The target is an ANTAR domain-containing protein from Mycobacteriaceae, and the sequence shown may be just one domain of it. The site is almost entirely helical and mixes alanines and larger nonpolar residues with a few charged side chains.

Target sequence: MHAQATRTELDTAVGVLMGRRHCSAATAFAEIAEAARQTGIGATALSRALISLASGVSGRFDHRDEVESRWGEVLGLAKRAGGPDPSSDVSSAASR

The binder is a nanobody, numbered sequentially along its chain, with three binding loops called CDR1, CDR2 and CDR3.

Starting sequence: EVQLVESGGGLVQAGGSLRLSCVASGIGANVDFMAWYRQPPGNERDWVATIYSKYITYADSVKGRFTVSRDNAKNTLYLQMNSLEPEDTATYYCWDVRNRIWGQGTLVTVSS

The two are predicted to dock like this:
Amino acid sequence: MHAQATRTELDTAVGVLMGRRHCSAATAFAEIAEAARQTGIGATALSRALISLASGVSGRFDHRDEVESRWGEVLGLAKRAGGPDPSSDVSSAASR
Amino acid sequence: EVQLVESGGGLVQAGGSLRLSCVASGIGANVDFMAWYRQPPGNERDWVATIYSKYITYADSVKGRFTVSRDNAKNTLYLQMNSLEPEDTATYYCWDVRNRIWGQGTLVTVSS
Repeated sequence: MHAQATRTELDTAVGVLMGRRHCSAATAFAEIAEAARQTGIGATALSRALISLASGVSGRFDHRDEVESRWGEVLGLAKRAGGPDPSSDVSSAASR
Repeated sequence: EVQLVESGGGLVQAGGSLRLSCVASGIGANVDFMAWYRQPPGNERDWVATIYSKYITYADSVKGRFTVSRDNAKNTLYLQMNSLEPEDTATYYCWDVRNRIWGQGTLVTVSS
């Protein structure tokens, strides 16, 4: 159950990175592993957050700031200029 | 509750080989998503290799000389190190990516 869901989320996040970076699956897994080491955030949690960000989830979700800082530019999101970000008010509901 | 124990380090002459082992134990332990790191004396811990499922990637400095493998039945990760150079001298650590657990390390010393 949880092992299956965990693997599916990791594989999906790997696919997102492969598509955006044009890198191998092994390279994408290593990037997620290094992010987990550097941040102390679990690889599954980082993968969920990356998937949410890549999917265009407009609200708050766990670890949004970290994954946006780390992969926002890769996902084409770092170019948003300027204005206040309204996403902060829904994060707790969405993260459940 | 997951524990990692590395072994197989030692003193070896340049050009030699060593095989390191990392045994994972405890509830939920497996070696499906693992990495090897090394810490040269007086330096920061450097990435060596990462394995997830069948996918393996290596740092450029070790490609062609080091090989990662695993035995899932024994919950054991291996690092085969060939053509060792003095610059490979370090304490080698395994890292469980999912559980964020380090082993205690095993020292490899490569003499010229």

All structures and binding effects here are computed, and only experiments could confirm them. Each variant makes replacements in the running best and is compared with it. At first this is the starting design, which the modelling cannot place reliably on the target.

What happens when the binder's Thr57, in CDR2, is changed to Ile?

Result: The variant scores below the starting design. Ile swaps a hydroxyl for more nonpolar bulk, but neither design settles into a reliable position, so contacts cannot explain the difference.

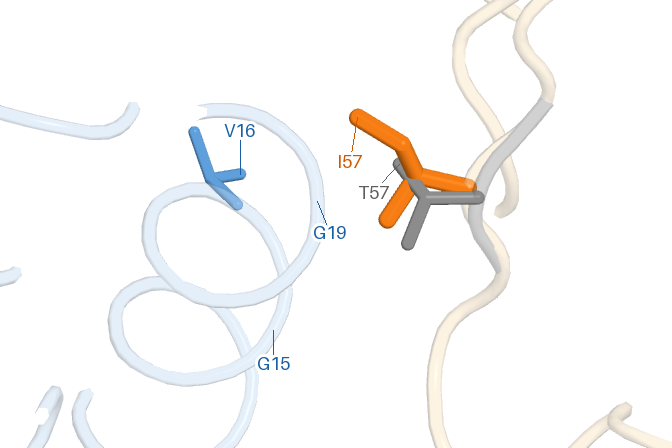
Thr57 to Ile near target Gly15, Val16 and Gly19, with the old binder laid onto the new pose, the old side chain gray, the new one orange and target residues blue. These views use one predicted model apiece and draw its polar contacts as dashes; the text goes by what most predictions agree on, which may be fewer bonds.

What about Thr57 to Ala?

Result: Predicted affinity rises, and this variant becomes the running best. The binder now has a defined position, with Ala57 resting against target Ala26. A small methyl group may allow a closer approach to the helix than branched Thr or Ile.

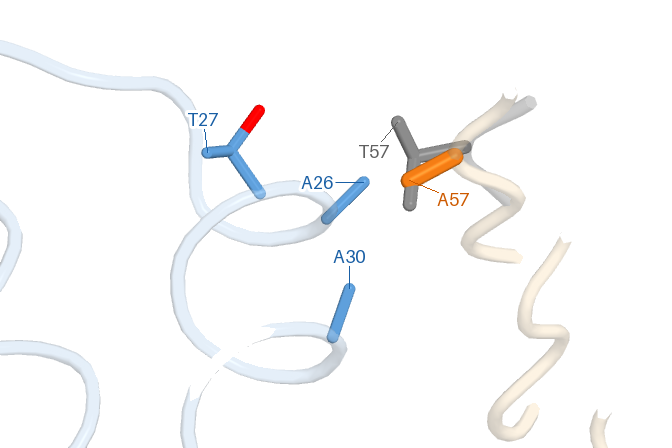
Thr57 to Ala, with target Ala26, Thr27 and Ala30.

How does the binder fare with Asp32 to Glu in CDR1 and Arg98 to Phe in CDR3?

Result: It scores far above the running best, and both replacements are carried forward. Arg98 only grazed target Thr6 and Leu10, whereas Phe packs against both, and binder Phe33 gains contact with target Phe29. Neither acid at position 32 makes a lasting contact. An aromatic ring plausibly suits the Leu10 patch better than a charge does, though the two replacements are not tested separately.

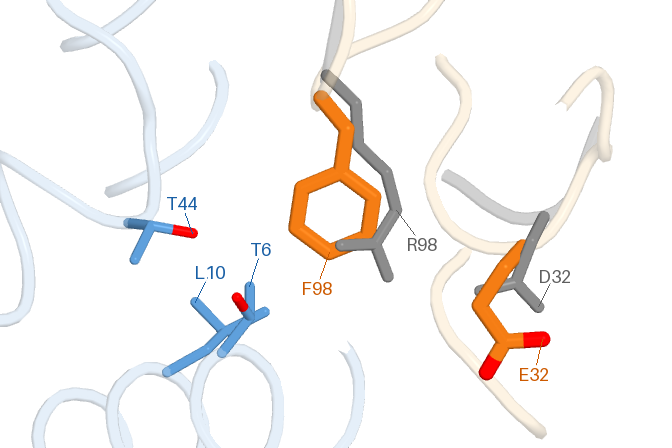
Arg98 to Phe and Asp32 to Glu, with target Thr6, Leu10 and Thr44.

What does Thr50 to Glu do in CDR2?

Result: Predicted affinity falls sharply. Thr50 lay against target Ala30, and with Glu the binder has no dependable placement. A longer, charged side chain probably fits poorly against this small nonpolar residue.

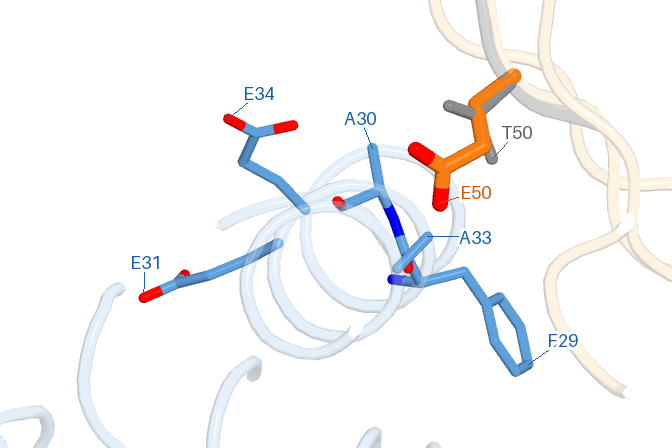
Thr50 to Glu, laid onto the earlier design's pose, with target Phe29, Ala30, Glu31, Ala33 and Glu34.

What follows from Glu32 to Asp, Ile56 to Lys, Ala57 to Met and, in CDR3, Arg100 to Asn?

Result: The set is predicted to be very harmful. Asp32 forms a salt bridge with target Arg7, and Met57 reaches target Ala30 as well as Ala26. Lys56 loses Ile's faint contact with target Ala26, while Asn100 keeps a hydrogen bond to the target's Gly40 backbone but leaves Ile41 and Gly42. Despite some gains elsewhere, binder Tyr37 loses its hydrogen bond to target Glu34, and binder Trp47 and Thr50 lift off Ala30. These losses may outweigh the gains, but no single replacement can be blamed.

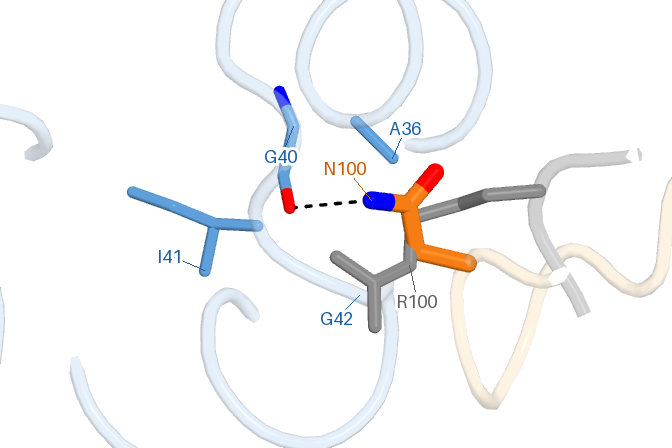
Arg100 to Asn, with target Ala36, Gly40, Ile41 and Gly42.

What is the effect of Tyr52 to Ile in CDR2?

Result: The variant scores far below the running best. Tyr52 packed against target Leu10 and Phe29, and with Ile the binding position becomes uncertain. Ile is nonpolar too, so Tyr's reach and flat shape probably matter.

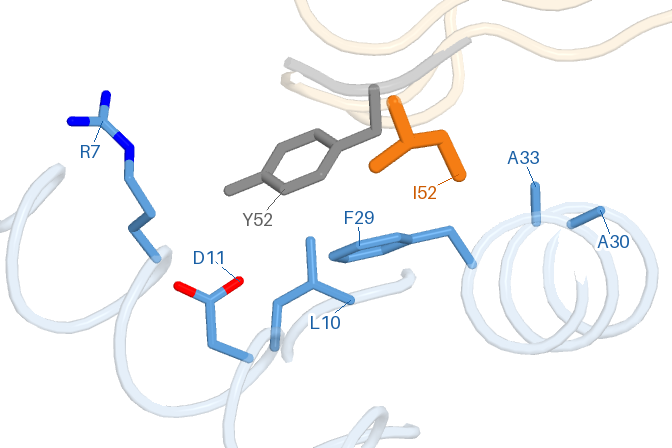
Tyr52 to Ile, laid onto the earlier design's pose, with target Arg7, Leu10, Asp11 and Phe29.

And Tyr55 to Trp, in the same loop?

Result: This replacement is predicted to be harmful. Both rings touch target Ala25, Ala26 and Phe29, and binder Tyr52 even gains a hydrogen bond to target Asp11. The larger ring finds no new partner, but the contacts do not explain the decline.

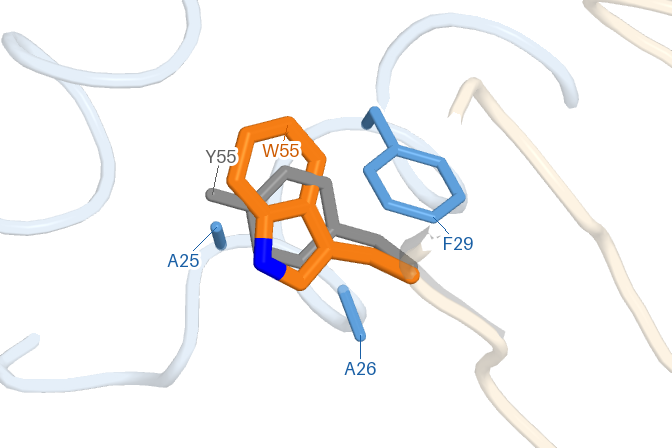
Tyr55 to Trp, with target Ala25, Ala26 and Phe29.

How does Arg100 to Thr compare?

Result: Predicted affinity falls. Arg100 hydrogen-bonded to the target's Gly40 backbone and lay along Gly40, Ile41 and Gly42, while the shorter Thr just brushes the two glycines. New contacts elsewhere, including a hydrogen bond from binder Ser53 to target Arg7, apparently do not compensate in this design.

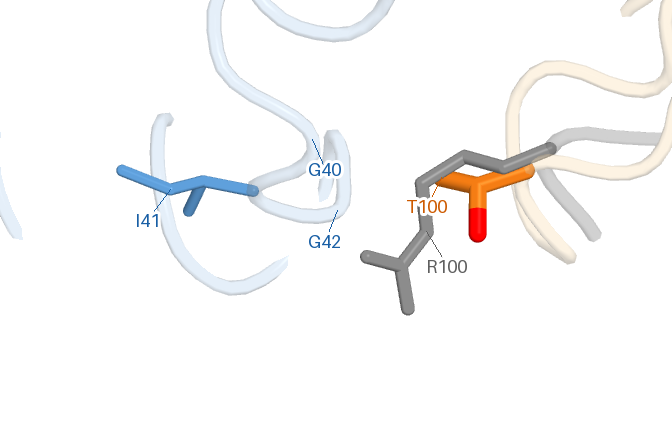
Arg100 to Thr, with target Gly40, Ile41 and Gly42.

What comes of pairing Phe33 to Trp in CDR1 with Phe98 to Ser?

Result: The pair scores below the running best. Trp33 keeps Phe's contacts with target Leu10, Phe29 and Ala33 and adds Ile32 and Ala43. Ser98, however, gives up the packing against target Thr6 and Leu10. That loss is a plausible cause, although Trp may contribute too.

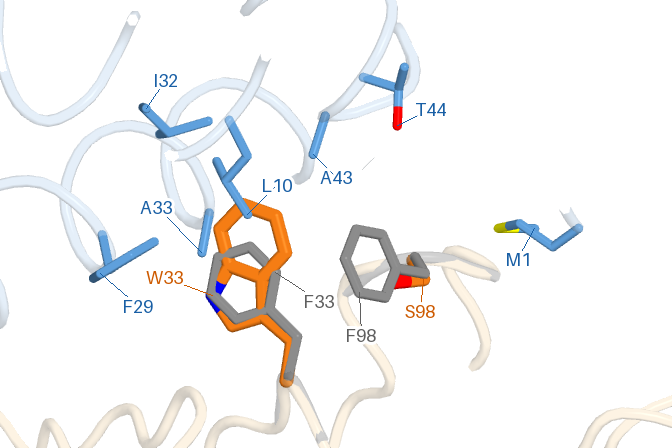
Phe33 to Trp and Phe98 to Ser, with target Leu10, Phe29, Ile32, Ala33 and Ala43.

What if Phe33 to Tyr, Tyr52 to Trp, Phe98 to Ser and Arg100 to Lys are combined?

Result: Predicted affinity falls steeply. The binder can no longer be placed with confidence, so the new contacts are unknown. Three of the replaced side chains packed against target Leu10, and disturbing them together may undo that nonpolar cluster.

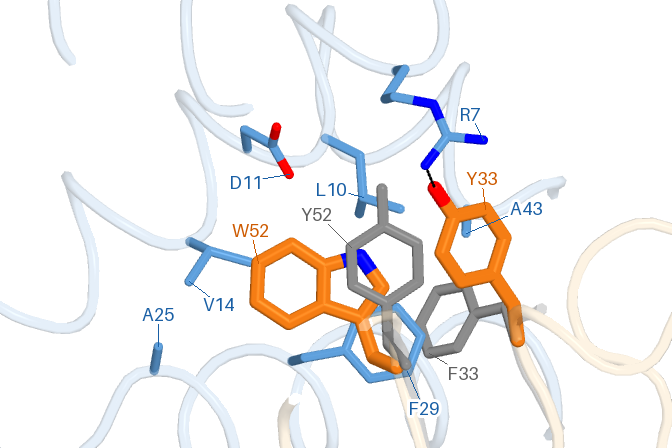
Tyr52 to Trp and Phe33 to Tyr, with target Arg7, Leu10, Asp11, Val14 and Phe29.

How do Phe33 to Met and Tyr52 to Ile perform together?

Result: They are predicted to be strongly harmful. Two rings that touched target Leu10 and Phe29 are gone, and no reliable arrangement emerges. Ile52 alone had a similar effect, so this says little about Met33.

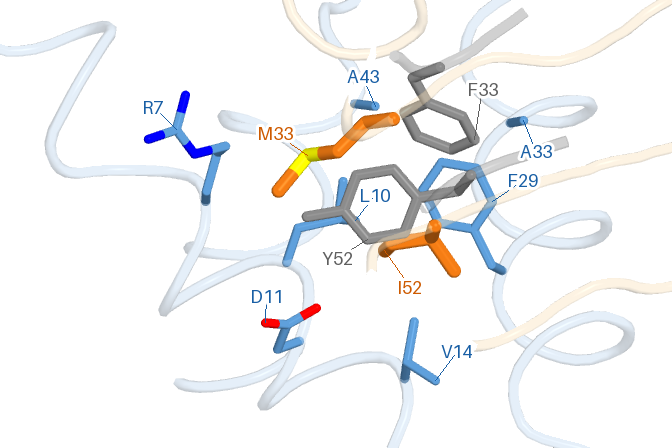
Phe33 to Met and Tyr52 to Ile, with target Leu10, Phe29 and Ala33.

Where does Tyr52 to Pro leave the design?

Result: It scores far below the running best, and its position on the target is unresolved. Pro probably lacks the reach to span target Leu10 and Phe29 as Tyr does, and it may also distort the loop's backbone.

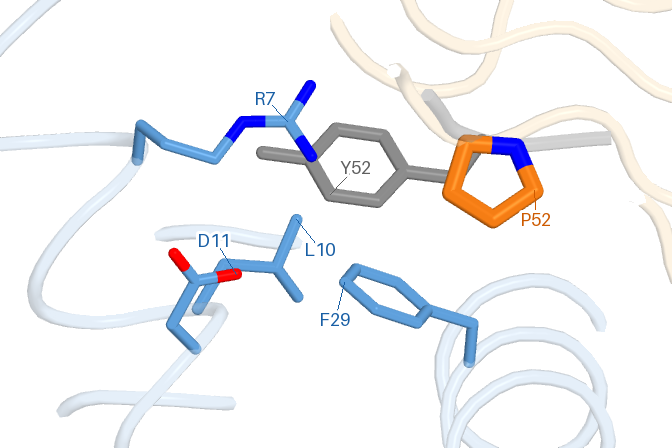
Tyr52 to Pro, with target Arg7, Leu10, Asp11 and Phe29.

What happens with Ala57 to Leu plus Arg100 to Leu?

Result: Predicted affinity falls. Leu57 adds target Ala30 to its contact with Ala26, but binder Trp47 loses Ala30, as in the Met57 variant. Bulk at position 57 may crowd out this framework neighbor. Leu100 touches target Ala36, Gly40 and Gly42 but cannot make Arg's side-chain hydrogen bond, so either replacement could be responsible.

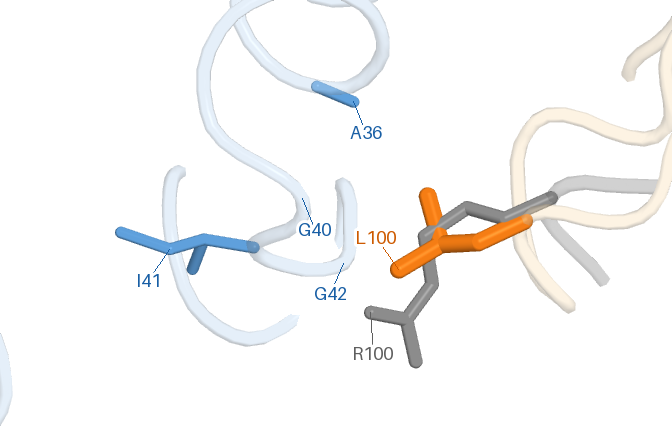
Arg100 to Leu, with target Ala36, Gly40, Ile41 and Gly42.

What is the effect of Val31 to Leu in CDR1, with Ser53 to Arg, Tyr55 to Val and Arg100 to Asn?

Result: The combination is predicted to be helpful, and all four replacements enter the running best. Ser53 had no lasting partner, whereas Arg forms a salt bridge with target Asp11 and packs against the like-charged Arg7. Val55 keeps target Ala26 and Phe29 but lets go of Ala25. Position 31 stays clear of the target, and Asn100 gives up Arg's contacts.

Elsewhere, binder Tyr52 hydrogen-bonds to target Asp11, while binder Thr50 and Trp95 gain target Phe29 and Ala33, respectively. The salt bridge is a plausible contributor, but the credit belongs to the set.

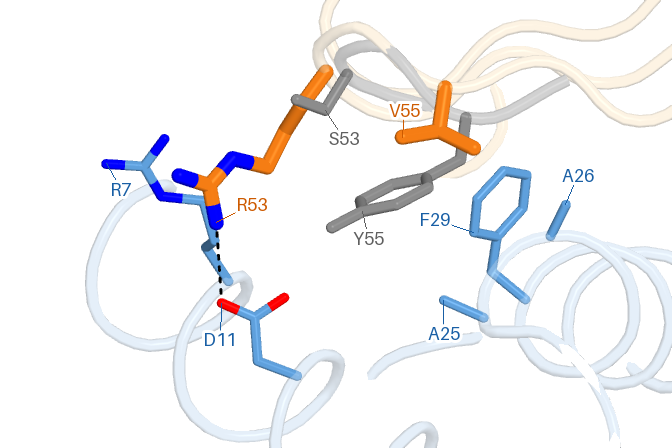
Tyr55 to Val and Ser53 to Arg, with target Arg7, Asp11, Ala25, Ala26 and Phe29.

How does Arg53 to Lys fare?

Result: It is predicted to be harmless, scoring about level with the running best, which keeps Arg. Lys retains the salt bridge to target Asp11 and the packing against Arg7, without the close approach of like charges. Either long, positive side chain seems to serve.

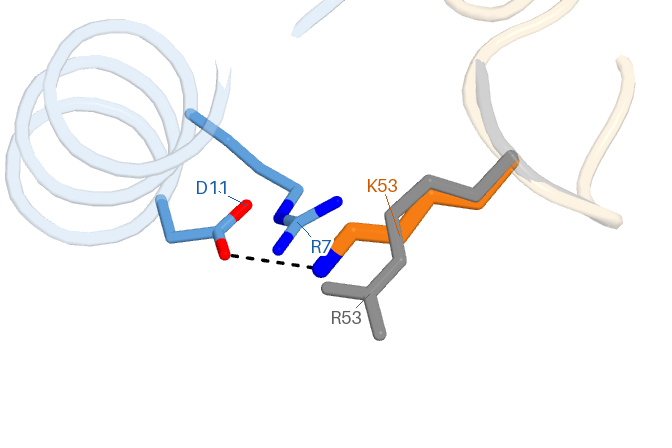
Arg53 to Lys, with target Arg7 and Asp11.

What about Tyr52 to Arg?

Result: The variant scores below the running best. Arg still reaches target Leu10 and Phe29 and trades Tyr's hydrogen bond to Asp11 for a salt bridge, while binder Arg53 stops packing against target Arg7. A flexible charged chain may fit this partly nonpolar spot less well than a hydroxyl-tipped ring.

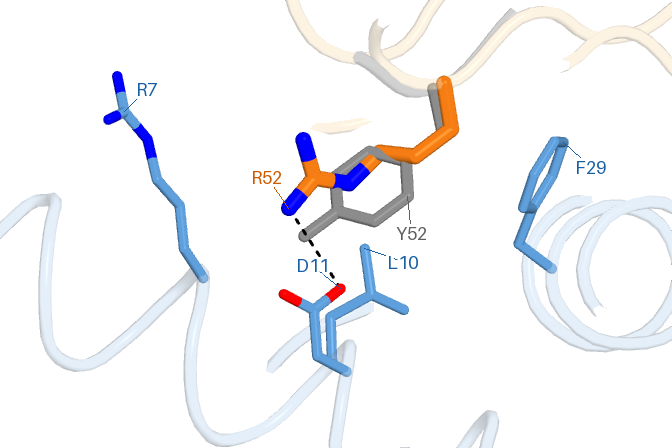
Tyr52 to Arg, with target Arg7, Leu10, Asp11 and Phe29.

What does Phe33 to Ser do?

Result: Predicted affinity rises, and Ser33 joins the running best. It gives up Phe's contacts with target Leu10 and Ala33, keeps Phe29 and hydrogen-bonds to Arg7. Binder Glu44 gains a salt bridge with target Arg37, Thr50 a hydrogen bond to the target's Ala26 backbone, and Tyr52 contact with target Val14.

In exchange, binder Glu32 loses a salt bridge it had acquired with target Arg7, binder Arg53 stops packing there, and binder Val55 leaves target Phe29. The smaller side chain appears to let the interface settle into a better overall fit.

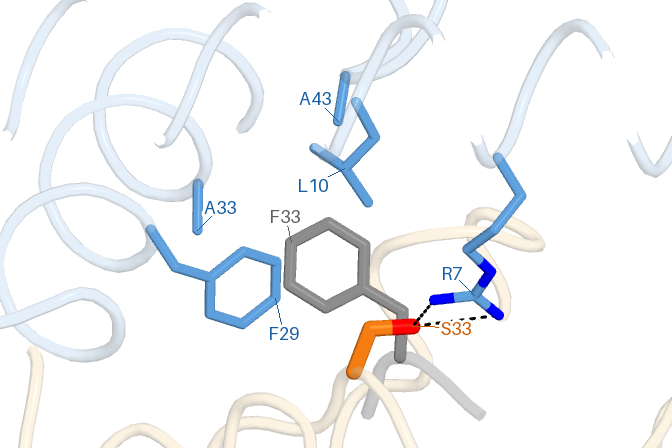
Phe33 to Ser, with target Arg7, Leu10, Phe29, Ala33 and Ala43.

How does the design respond to Thr50 to Lys?

Result: It scores far below the running best. Lys forms a salt bridge with target Glu34 and a hydrogen bond to the Ala30 backbone, but loses Thr's bond to the Ala26 backbone and its packing against Phe29. Binder Trp47 and Tyr52 lose target Ala30 and Leu10, respectively, and the bridge from binder Glu44 to target Arg37 breaks. With both Glu and Lys faring badly, this position seems too tight for a long, charged side chain.

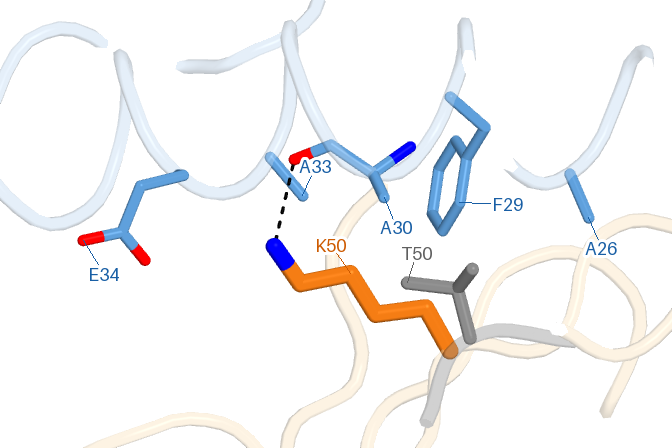
Thr50 to Lys, with target Ala26, Phe29, Ala30, Ala33 and Glu34.

The overall best is the Ser33 variant, which also carries Leu31, Glu32, Arg53, Val55, Ala57, Phe98 and Asn100. It scores far above the starting design, and its interface is predicted with confidence.

Final sequence: EVQLVESGGGLVQAGGSLRLSCVASGIGANLESMAWYRQPPGNERDWVATIYRKVIAYADSVKGRFTVSRDNAKNTLYLQMNSLEPEDTATYYCWDVFNNIWGQGTLVTVSS

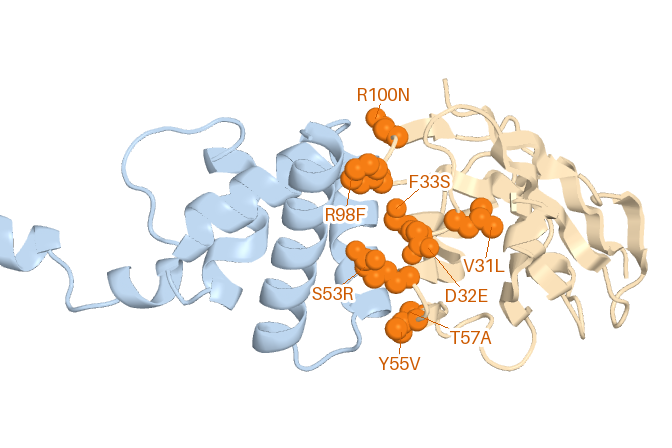
The whole final complex, with the target pale blue, the binder pale orange and side chains that differ from the start as orange spheres.

The predictions favor a binder that covers the target's Leu10 and Phe29 with well-placed rings. Binder Tyr52 spans both and hydrogen-bonds to target Asp11, while binder Phe98 covers target Thr6, Arg7, Leu10 and Thr44. Small side chains are preferred nearby: binder Thr50 and Ala57 against the helix bearing target Ala26, and binder Ser33 between target Arg7 and Phe29. At binder position 53, either Arg or Lys can pair with target Asp11.

Several untested binder residues complete the modelled interface. Trp47 rests on target Ala30, Val97 on target Phe29 and Ala33, and Tyr37 hydrogen-bonds to target Glu34. Target Arg37 is met by binder Tyr37, Glu44, Trp95 and Trp102.

The predictions disfavor replacing Tyr52, putting a long charged residue at position 50 and enlarging position 55 to Trp. Less certainly, they argue against bulk at position 57 and against removing the ring at position 98. A new salt bridge or extra contact tends not to pay when it costs the packing around it.